Side-chain choices in a minibinder against an L,D-TPase domain

An arginine on one of the target's helices stood out at this site, meeting both helices of a 65-residue minibinder. The target was an L,D-TPase catalytic domain-containing protein from a Verrucomicrobiota bacterium. All structures here were computed, so every binding effect is a prediction rather than a measurement.

Target sequence: MLAAGLGRTDYVRTLLQAGADRNRATGRYKMIALYFAAELGNWRASQILLGSGPPPDHLRIEISLASQHMALIRDGVPILNSTCSTGRDGYSTKRGYYVITDKDRYHWSTIYKVEMPYFMRLSCLDFGMHEGVVPNYPASHGCIRLPGETARKLFAEIPIGTVVAVQ

Starting binder: MTEEEKLALKILKITLFWLDDAAGNFANAVKSGDPERTKKMREKLIQAIENVRESAEELAETLAQ

Folding the sequences together gives this model.
């Protein structure tokens, strides 16, 4: 039985132990646990599974759906502000607490058949943040598009496991 | 379906998404001519294939109960 992911880190540890107890050195159980932690918005479990990530009070990214604005917050202070473009009607970017799980400078979206430069995947999901065209409104299929300068800076500087709050 | 069967099927679908993602990125890496990226994406693709195989076996075991 998989852990419920209700903010209890011992459920995550139980899933990892189950994989180890069957004498399997497989990342599959870790990836599945990350998926379920993300589905429940459990960023703490996600950081434990990744083995990295600053506390969100120290460093986080905030995405405002209403204003189409991104802020990088360090110790309560916005240190980078940018426009963004999120999912349009029918493809709305879901509110929640995610973590950056992996980065790929040259990501290819198999779903949309386009390049997504400076891709920062959110919580092992089928979406993330990347460089793209940022109009004054939500225009994507769910990913968070950032202007190129912002995308490059975050890709270079923001650690794996950083919390991204979509509000 | 039982809840256990639904969970096993959902897990298989997750691994299928990762396989599709790995395959597309491998193909893109080959086209780019970047040997380090191609090696990295090949390794991810091989692992994704194994993950699908394992998840399919677990679904089959669950259905056989």
């Amino acid at each position: 039985m998989l852990a419920a992911g209700l903010g209890r880190t011992d459920y995550v540890r139980t899933l990892l132990q189950a994989g180890a107890d069957r004498n399997r050195a497989t990342g599959r159980y870790k990836m599945i646990a990350l998926y379920f932690a993300a589905e429940l918005g459990n960023w703490r479990a996600s950081q434990i599974l990744l083995g990295s990530g600053p506390p969100p009070d120290h460093l986080r990214i905030e995405i405002s759906l209403a204003s189409q604005h991104m802020a990088l917050i360090r110790d309560g202070v916005p240190i980078l502000n940018s426009t963004c473009s999120t999912g349009r009607d029918g493809y709305s970017t879901k509110r929640g607490y995610y973590v950056i799980t992996d980065k790929d400078r040259y990501h290819w979206s198999t779903i949309y058949k386009v390049e997504m430069p400076y891709f920062m995947r959110l919580s092992c999901l089928d979406f993330g943040m990347h460089e793209g065209v940022v109009p004054n409104y939500p225009a994507s299929h769910g990913c968070i598009r950032l202007p190129g300068e912002t995308a490059r800076k975050l890709f270079a500087e923001i650690p794996i496991g950083t919390v991204v709050a979509v509000q | 379906m039982t809840e256990e069967e639904k969970l096993a099927l959902k897990i298989l679908k997750i691994t299928l998404f990762w396989l599709d993602d790995a395959a597309g990125n491998f193909a893109n890496a080959v086209k780019s001519g970047d040997p380090e990226r191609t090696k990295k994406m090949r390794e991810k693709l091989i692992q994704a294939i194994e993950n699908v195989r394992e998840s399919a076996e677990e679904l089959a075991e669950t259905l056989a109960q």

That arginine, target Arg28, formed salt bridges with Glu54 and Glu58 on the binder's second helix. The binder's first helix ran from a hydrophobic patch (target Met31, Ile32, Tyr35 and Phe36) past target Arg121 to target Trp108. Each variant was compared with the parent, meaning the best design up to that point.

1. Thr15Ala/Trp18Tyr/Asn25Val altered the first helix, where Thr15 had touched target Arg28, Trp18 had rested against target Met31, Arg121 and Cys124, and Asn25 had hydrogen-bonded to the backbone of target Trp108. The variant was predicted to engage the target less strongly than the parent did. No reliable placement emerged, so contacts could not explain the loss.

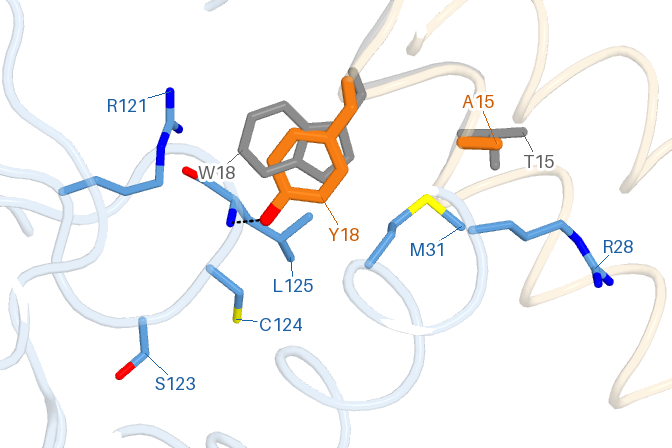
Trp18Tyr and Thr15Ala near target Arg28, Met31 and Arg121, with old side chains gray, new ones orange and target residues blue. Dashes in these pictures mark polar contacts in a single prediction; some don't hold up in repeat predictions, and the text doesn't count them.

2. Ile11Gly/Met41Tyr replaced a first-helix isoleucine lying against target Ile32 and a second-helix methionine with no lasting target contact. With these applied, binding was expected to strengthen, and the variant became the parent. Gly11 only grazed Ile32, which binder Ile14 now reached. Tyr41 hydrogen-bonded to target Asp104, whose salt bridge passed from binder Arg37 to Lys40. The new hydroxyl or the repacking may have helped.

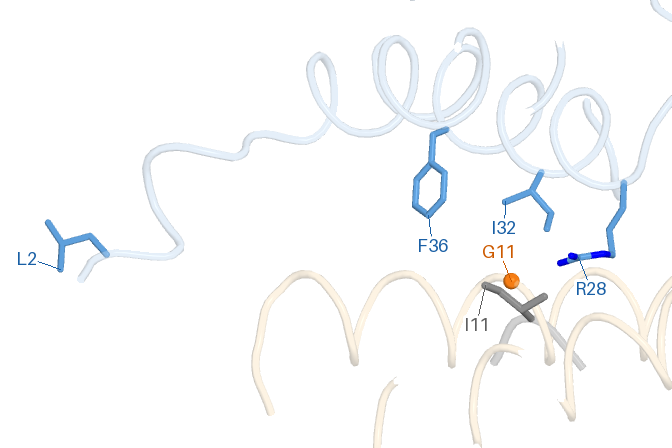
Ile11Gly beside target Ile32 and Phe36.

3. Asp20Leu/Arg37Trp replaced hydrogen-bonding residues on both helices: Asp20 had bonded to target Thr110, and Arg37 to the backbone of target Tyr106. The pair likely disfavored complex formation, according to the prediction. Trp37 still leaned on Tyr106, but both bonds vanished and Leu20 hardly reached Thr110, suggesting that hydrophobic bulk was a poor exchange here.

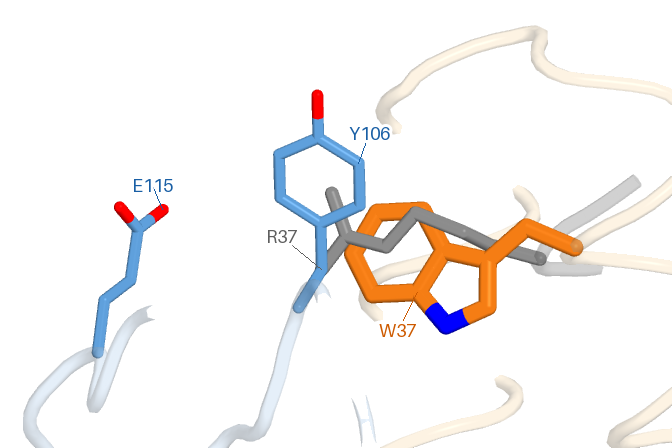
Arg37Trp beside target Tyr106 and Glu115.

4. Glu3Phe/Ile14Val/Asp21Asn spanned the first helix. In this parent, Glu3 hydrogen-bonded to target Tyr11, Ile14 covered target Ile32 and Tyr35, and Asp21 sat near the like-charged target Asp126. With these substitutions in place, predicted engagement was far worse than the parent's. The modeled complex was too uncertain to show why.

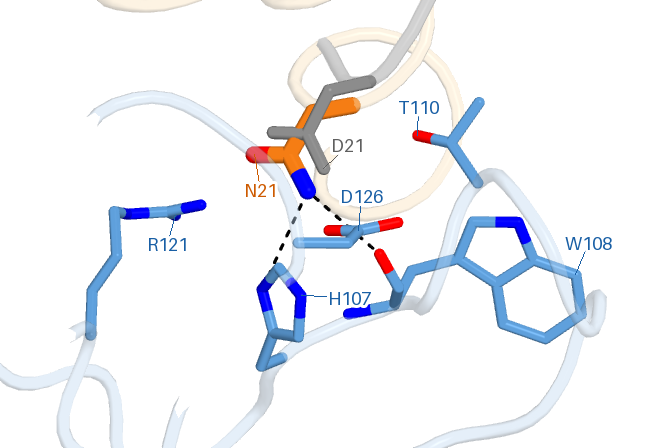
Asp21Asn among target His107, Arg121 and Asp126.

5. Glu3Pro/Lys40Thr/Glu58Trp exchanged charged residues: Glu3 had bonded to target Tyr11, Lys40 to target Asp104, and Glu58 to target Arg28 and Tyr29. In the model, this variant bound less strongly than the parent. Pro3 and Thr40 held no stable contacts, while Trp58 lay against Arg28 and Tyr29. Its packing probably could not repay the lost salt bridges and hydrogen bonds.

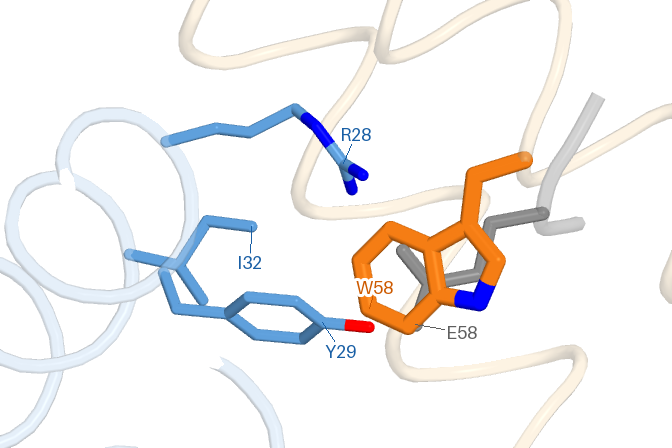
Glu58Trp beside target Arg28 and Tyr29.

6. Ile14Met/Arg37Tyr changed the isoleucine over target Ile32 and Tyr35 and the arginine bonded to the backbone of target Tyr106. Contact with the target was expected to weaken greatly. The binder could not be positioned reliably, leaving the cause open, although variant 3 had also given up Arg37.

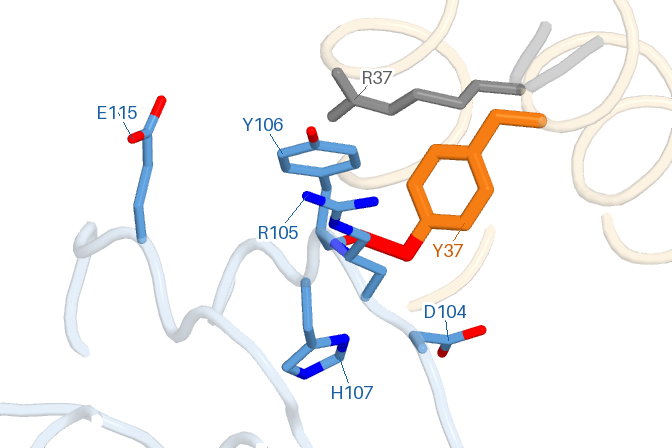
Arg37Tyr near target Asp104, Tyr106 and Glu115.

7. Asn25Tyr/Glu58Met removed the amide bonded to the backbone of target Trp108 and the carboxylate serving target Arg28 and Tyr29. The combination was predicted to strongly disfavor complex formation. No dependable structure resulted, but methionine cannot form a salt bridge, and tyrosine may have been too long to reproduce the backbone bond.

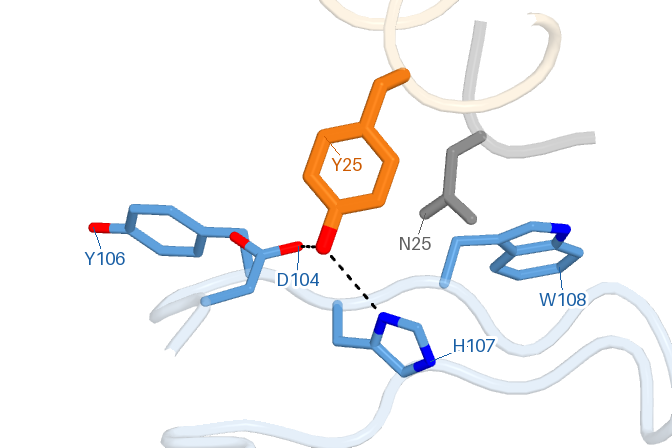
Asn25Tyr near target Tyr106, His107 and Trp108.

8. Asn51Gln/Glu54Trp altered second-helix residues lying against target Arg28, with Glu54 also pairing with its charge. With both in place, the modeled target was engaged worse than by the parent. Gln51 moved to target Met31, and Trp54 touched Arg28 without a salt bridge. Binder Thr15 and Ser55 also lost hold of that arginine, suggesting a disturbance of the network around it.

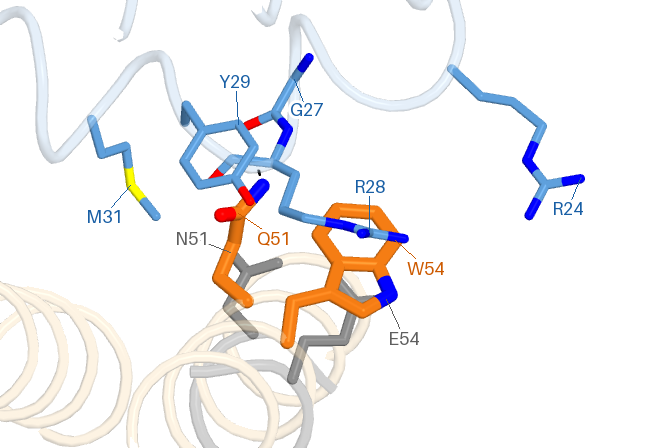
Glu54Trp and Asn51Gln around target Arg28, Tyr29 and Met31.

9. Gly11Arg/Thr15Asn/Glu58Met changed the glycine skimming target Ile32 and two partners of target Arg28. The variant was computed to engage the target far less strongly than the parent did. Its placement was unresolved, so no cause could be assigned, though it shared the loss of the acid at binder position 58 with variants 5 and 7.

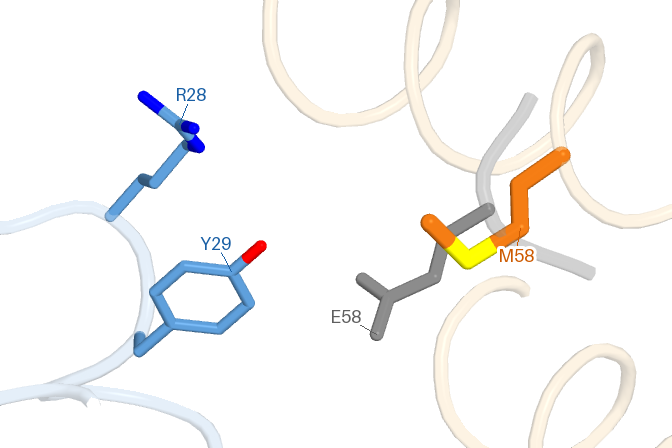
Glu58Met beside target Arg28 and Tyr29.

10. Trp18Ile/Lys40His replaced the ring lying against target Met31, Arg121 and Cys124, and the lysine paired with target Asp104. When both were applied, binding was expected to weaken. Ile18 touched target Met31 and Tyr35 but missed Arg121, and His40 found no steady partner. Losing either the broad aromatic face or the salt bridge could have been responsible.

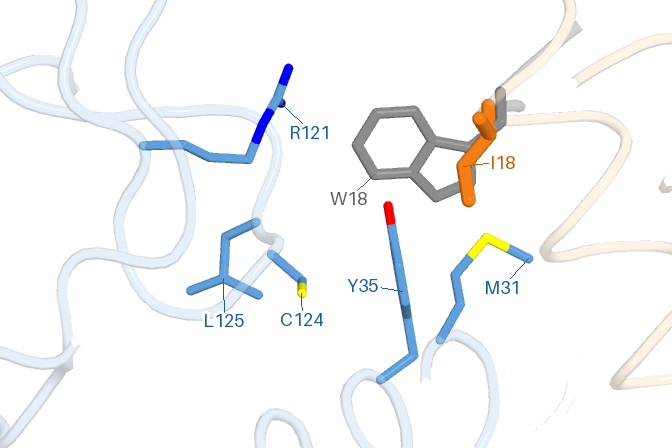
Trp18Ile among target Met31, Tyr35, Arg121 and Cys124.

11. Leu7Val/Trp18Phe/Asn28Arg lay along the first helix, where Leu7 had touched target Tyr11 and Phe36, Trp18 had hydrogen-bonded to the backbone of target Cys124, and Asn28 had met target Trp108. By prediction, the set likely favored complex formation, and it was carried forward. Val7 kept the same partners, and Phe18 fitted against target Met31, Arg121 and Leu125 without the backbone bond. The binder's new Arg28 stayed on Trp108 and added a salt bridge to target Glu115. That bridge or the refitted ring may have supplied the gain.

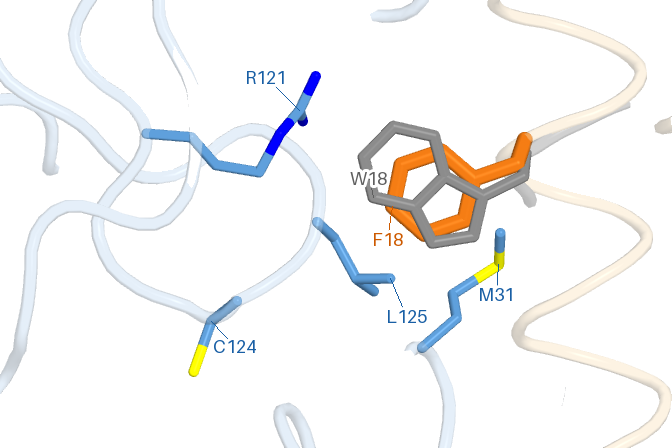
Trp18Phe among target Met31, Arg121, Cys124 and Leu125.

12. Phe17Trp/Asp21Glu/Asn51Thr changed a ring on target Ile111, Leu125 and Asp126, an acid near that same aspartate, and an amide against target Arg28. With these in place, predicted engagement was worse than the parent's. Trp17 and Thr51 kept their partners, while Glu21 bridged to target Arg121 but remained near Asp126. Binder Ile14 lost target Leu125 and binder Ser55 lost its bond to target Arg28, which perhaps outweighed the new bridge.

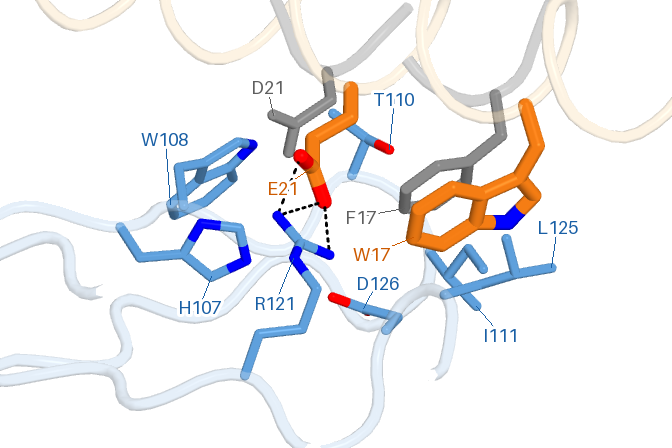
Phe17Trp and Asp21Glu near target Ile111, Arg121, Leu125 and Asp126.

13. Phe18Tyr/Glu58Asp added a hydroxyl to the ring on target Met31, Arg121 and Leu125, and shortened the acid paired with target Arg28. The variant was predicted to bind about as strongly as the parent, which was retained. Tyr18 lost Arg121 but bonded to the Leu125 backbone; Asp58 kept the salt bridge and bonded to target Tyr29. Preserving both ring and charge probably explained the tolerance.

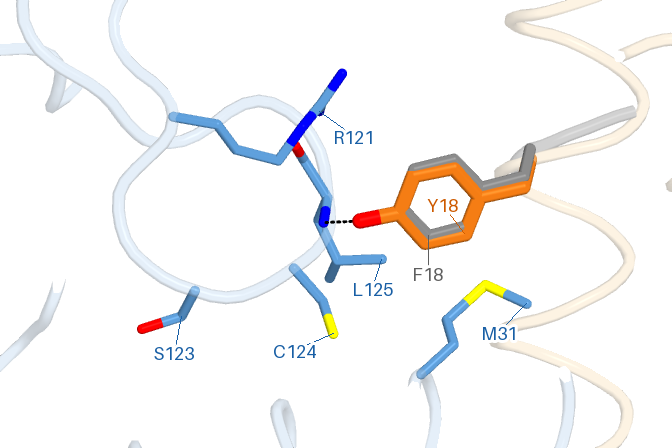
Phe18Tyr among target Met31, Arg121 and Leu125.

14. Phe18Gln/Asp20Glu/Asp21Leu reworked the middle of the first helix: the ring on target Met31, Arg121 and Leu125, the acid bonded to target Thr110, and the acid near target Asp126. Binding was expected to weaken sharply. The binder shifted, Gln18 traded Arg121 and Leu125 for the backbone of target Cys124, Glu20 scarcely met Thr110, and Leu21 rested on Asp126. Removing a charge repulsion apparently could not offset the other losses.

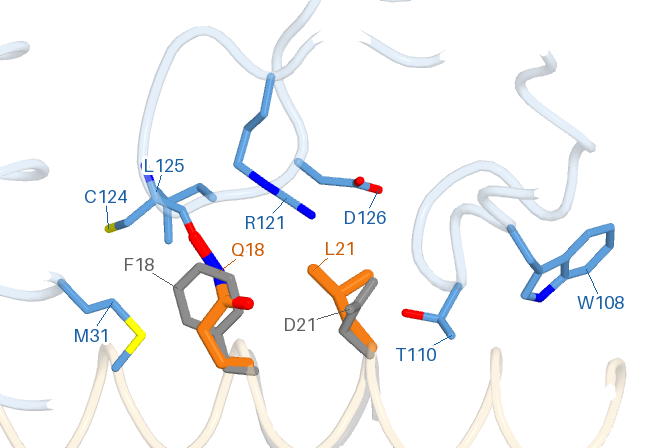
Phe18Gln and Asp21Leu near target Met31, Arg121, Cys124 and Asp126.

15. Phe17Ala/Arg28Glu trimmed the ring on target Ile111, Leu125 and Asp126, and reversed the binder charge facing target Glu115. The modeling indicated that this likely disfavored complex formation. Ala17 reached only Leu125, and binder Glu28 stayed on target Trp108 without the salt bridge. Reduced packing and mismatched charge were both plausible causes.

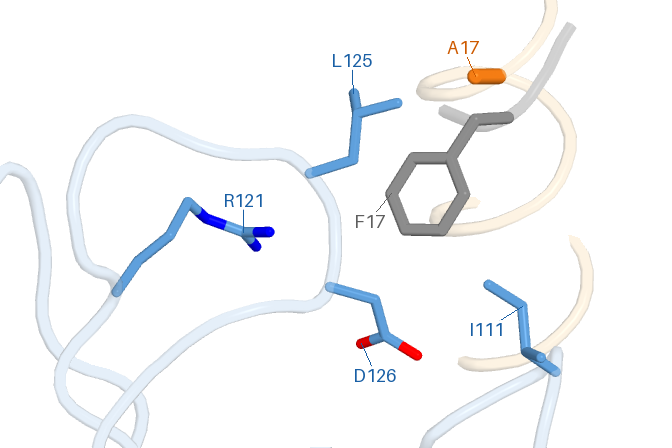
Phe17Ala beside target Ile111, Leu125 and Asp126.

16. Asp21Glu/Ser32Ile lengthened the acid near target Asp126 and replaced a first-helix serine that had no regular target partner. With these in place, the target was predicted to be engaged better than by the parent, and both were kept. Glu21 lay against target His107 and bridged to target Arg121, without the close approach to Asp126 seen in variant 12. Its longer reach may have helped, although an indirect effect of Ile32, which made no steady contact, could not be excluded.

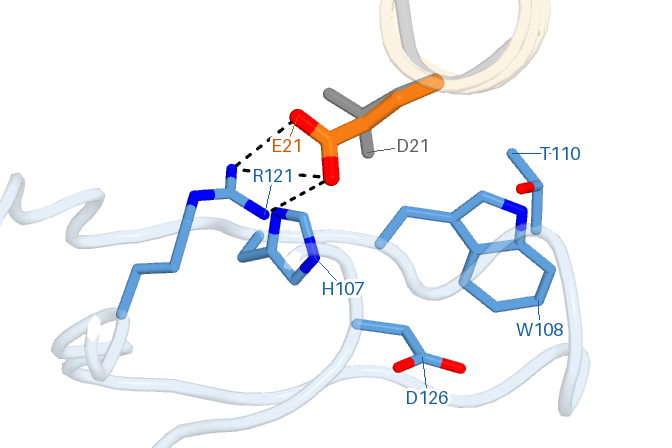
Asp21Glu among target His107, Arg121 and Asp126.

17. Glu3Asp/Glu21Tyr/Tyr41Trp changed the acids now paired with target Arg8 and Arg121, respectively, and the tyrosine bonded to target Asp104. The modeled variant engaged the target far less strongly than the parent did. The binder moved, with Asp3 bonding to target Tyr11 and Tyr21 to target His107. Neither Trp41 nor binder Lys40 held Asp104, so the loss of charged partners along the interface was a likely cause.

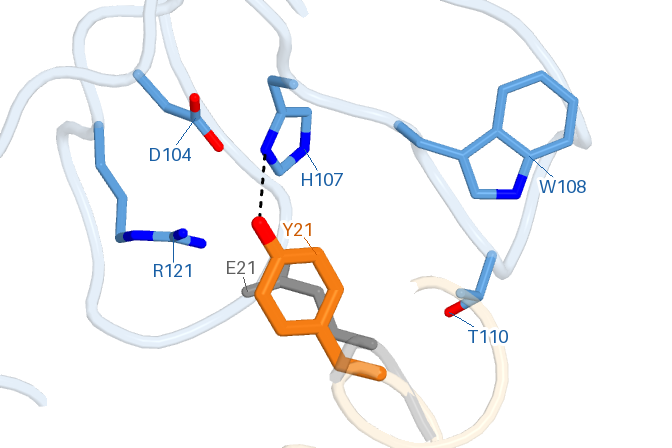
Glu21Tyr near target His107, Trp108 and Arg121.

18. Glu21Lys/Arg37Phe/Tyr41Phe replaced the partners of target Arg121, Tyr106 and Asp104, in that order. Once these were applied, contact was expected to weaken greatly. Lys21 only brushed the target, neither phenylalanine made lasting contact, and binder Asn25 and Arg28 lost their bonds to target Trp108 and Glu115. Lysine cannot pair with arginine, and phenylalanine lacks tyrosine's hydroxyl; both changes may have contributed.

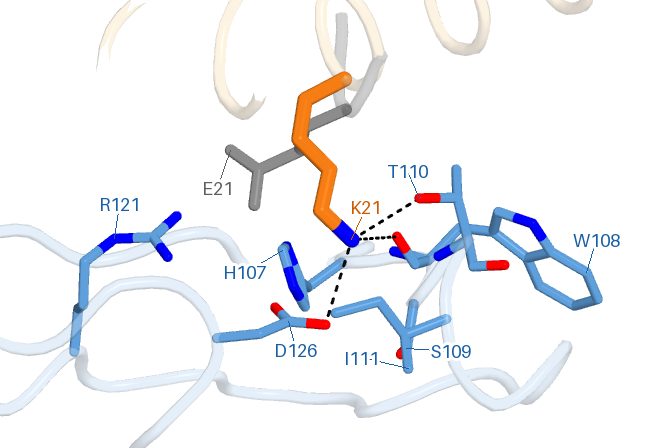
Glu21Lys among target His107, Trp108, Arg121 and Asp126.

19. Ile14Asp/Asp20Asn/Glu58Pro changed the isoleucine nestled among target Met31, Ile32, Tyr35 and Leu125, and the acids bonded to target Thr110 and Arg28. The set was predicted to strongly disfavor complex formation. In the displaced binder, Asn20 kept the Thr110 bond, but Asp14 touched only Leu125 and Pro58 offered no salt bridge. Charge in a hydrophobic patch was probably costly, and proline may have strained the second helix.

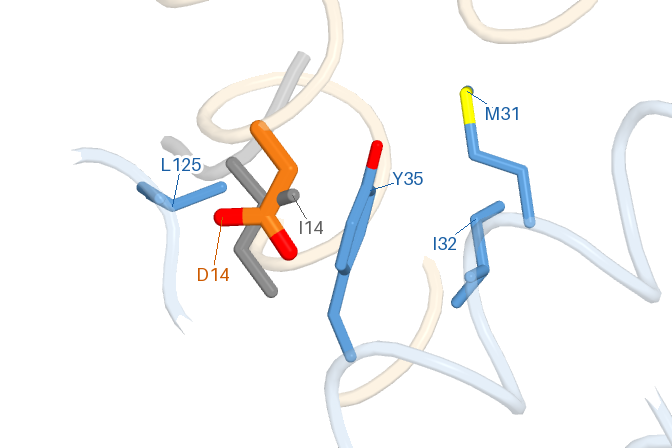
Ile14Asp among target Met31, Ile32, Tyr35 and Leu125.

The best design overall was variant 16, which carried Leu7Val/Ile11Gly/Trp18Phe/Asp21Glu/Asn28Arg/Ser32Ile/Met41Tyr. Its interface was modeled with confidence, and its predicted binding was far better than that of the starting design.

Final binder: MTEEEKVALKGLKITLFFLDEAAGNFARAVKIGDPERTKKYREKLIQAIENVRESAEELAETLAQ

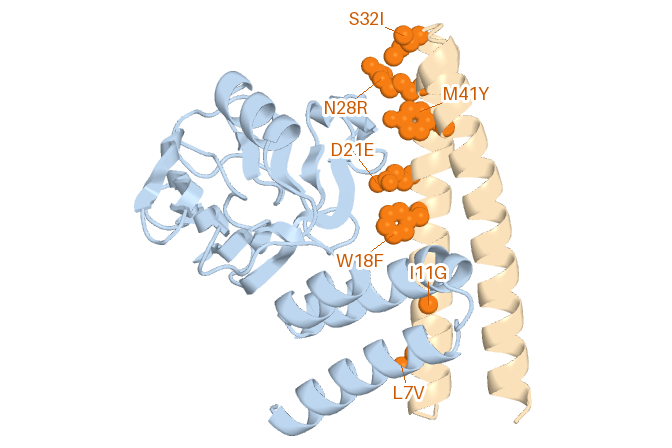
The final complex, with the target pale blue, the binder pale orange and side chains that differ from the start as orange spheres.

At the center of the interface, the predictions favored hydrophobic binder residues: Ile14 among target Met31, Ile32, Tyr35 and Leu125, Phe17 over target Leu125 and Asp126, and an aromatic ring at position 18. Phenylalanine filled that place in the best design, and tyrosine was tolerated in one setting.

Around this center they favored matched charges and hydrogen bonds. Binder Glu21 paired with target Arg121, binder Arg28 with target Glu115, and binder Lys40 and Tyr41 with target Asp104, while acids at binder positions 54 and 58 held target Arg28. Short polar side chains, binder Asp20 and Asn25, suited target Thr110 and the backbone of target Trp108, and binder Arg37 lay on target Tyr106.

The predictions argued against trading these polar partners for hydrophobic bulk, placing a charge at binder position 14, removing the rings at 17 or 18, or reversing the charges at 21 or 28. Because every variant combined substitutions, each preference for a single position remained an inference.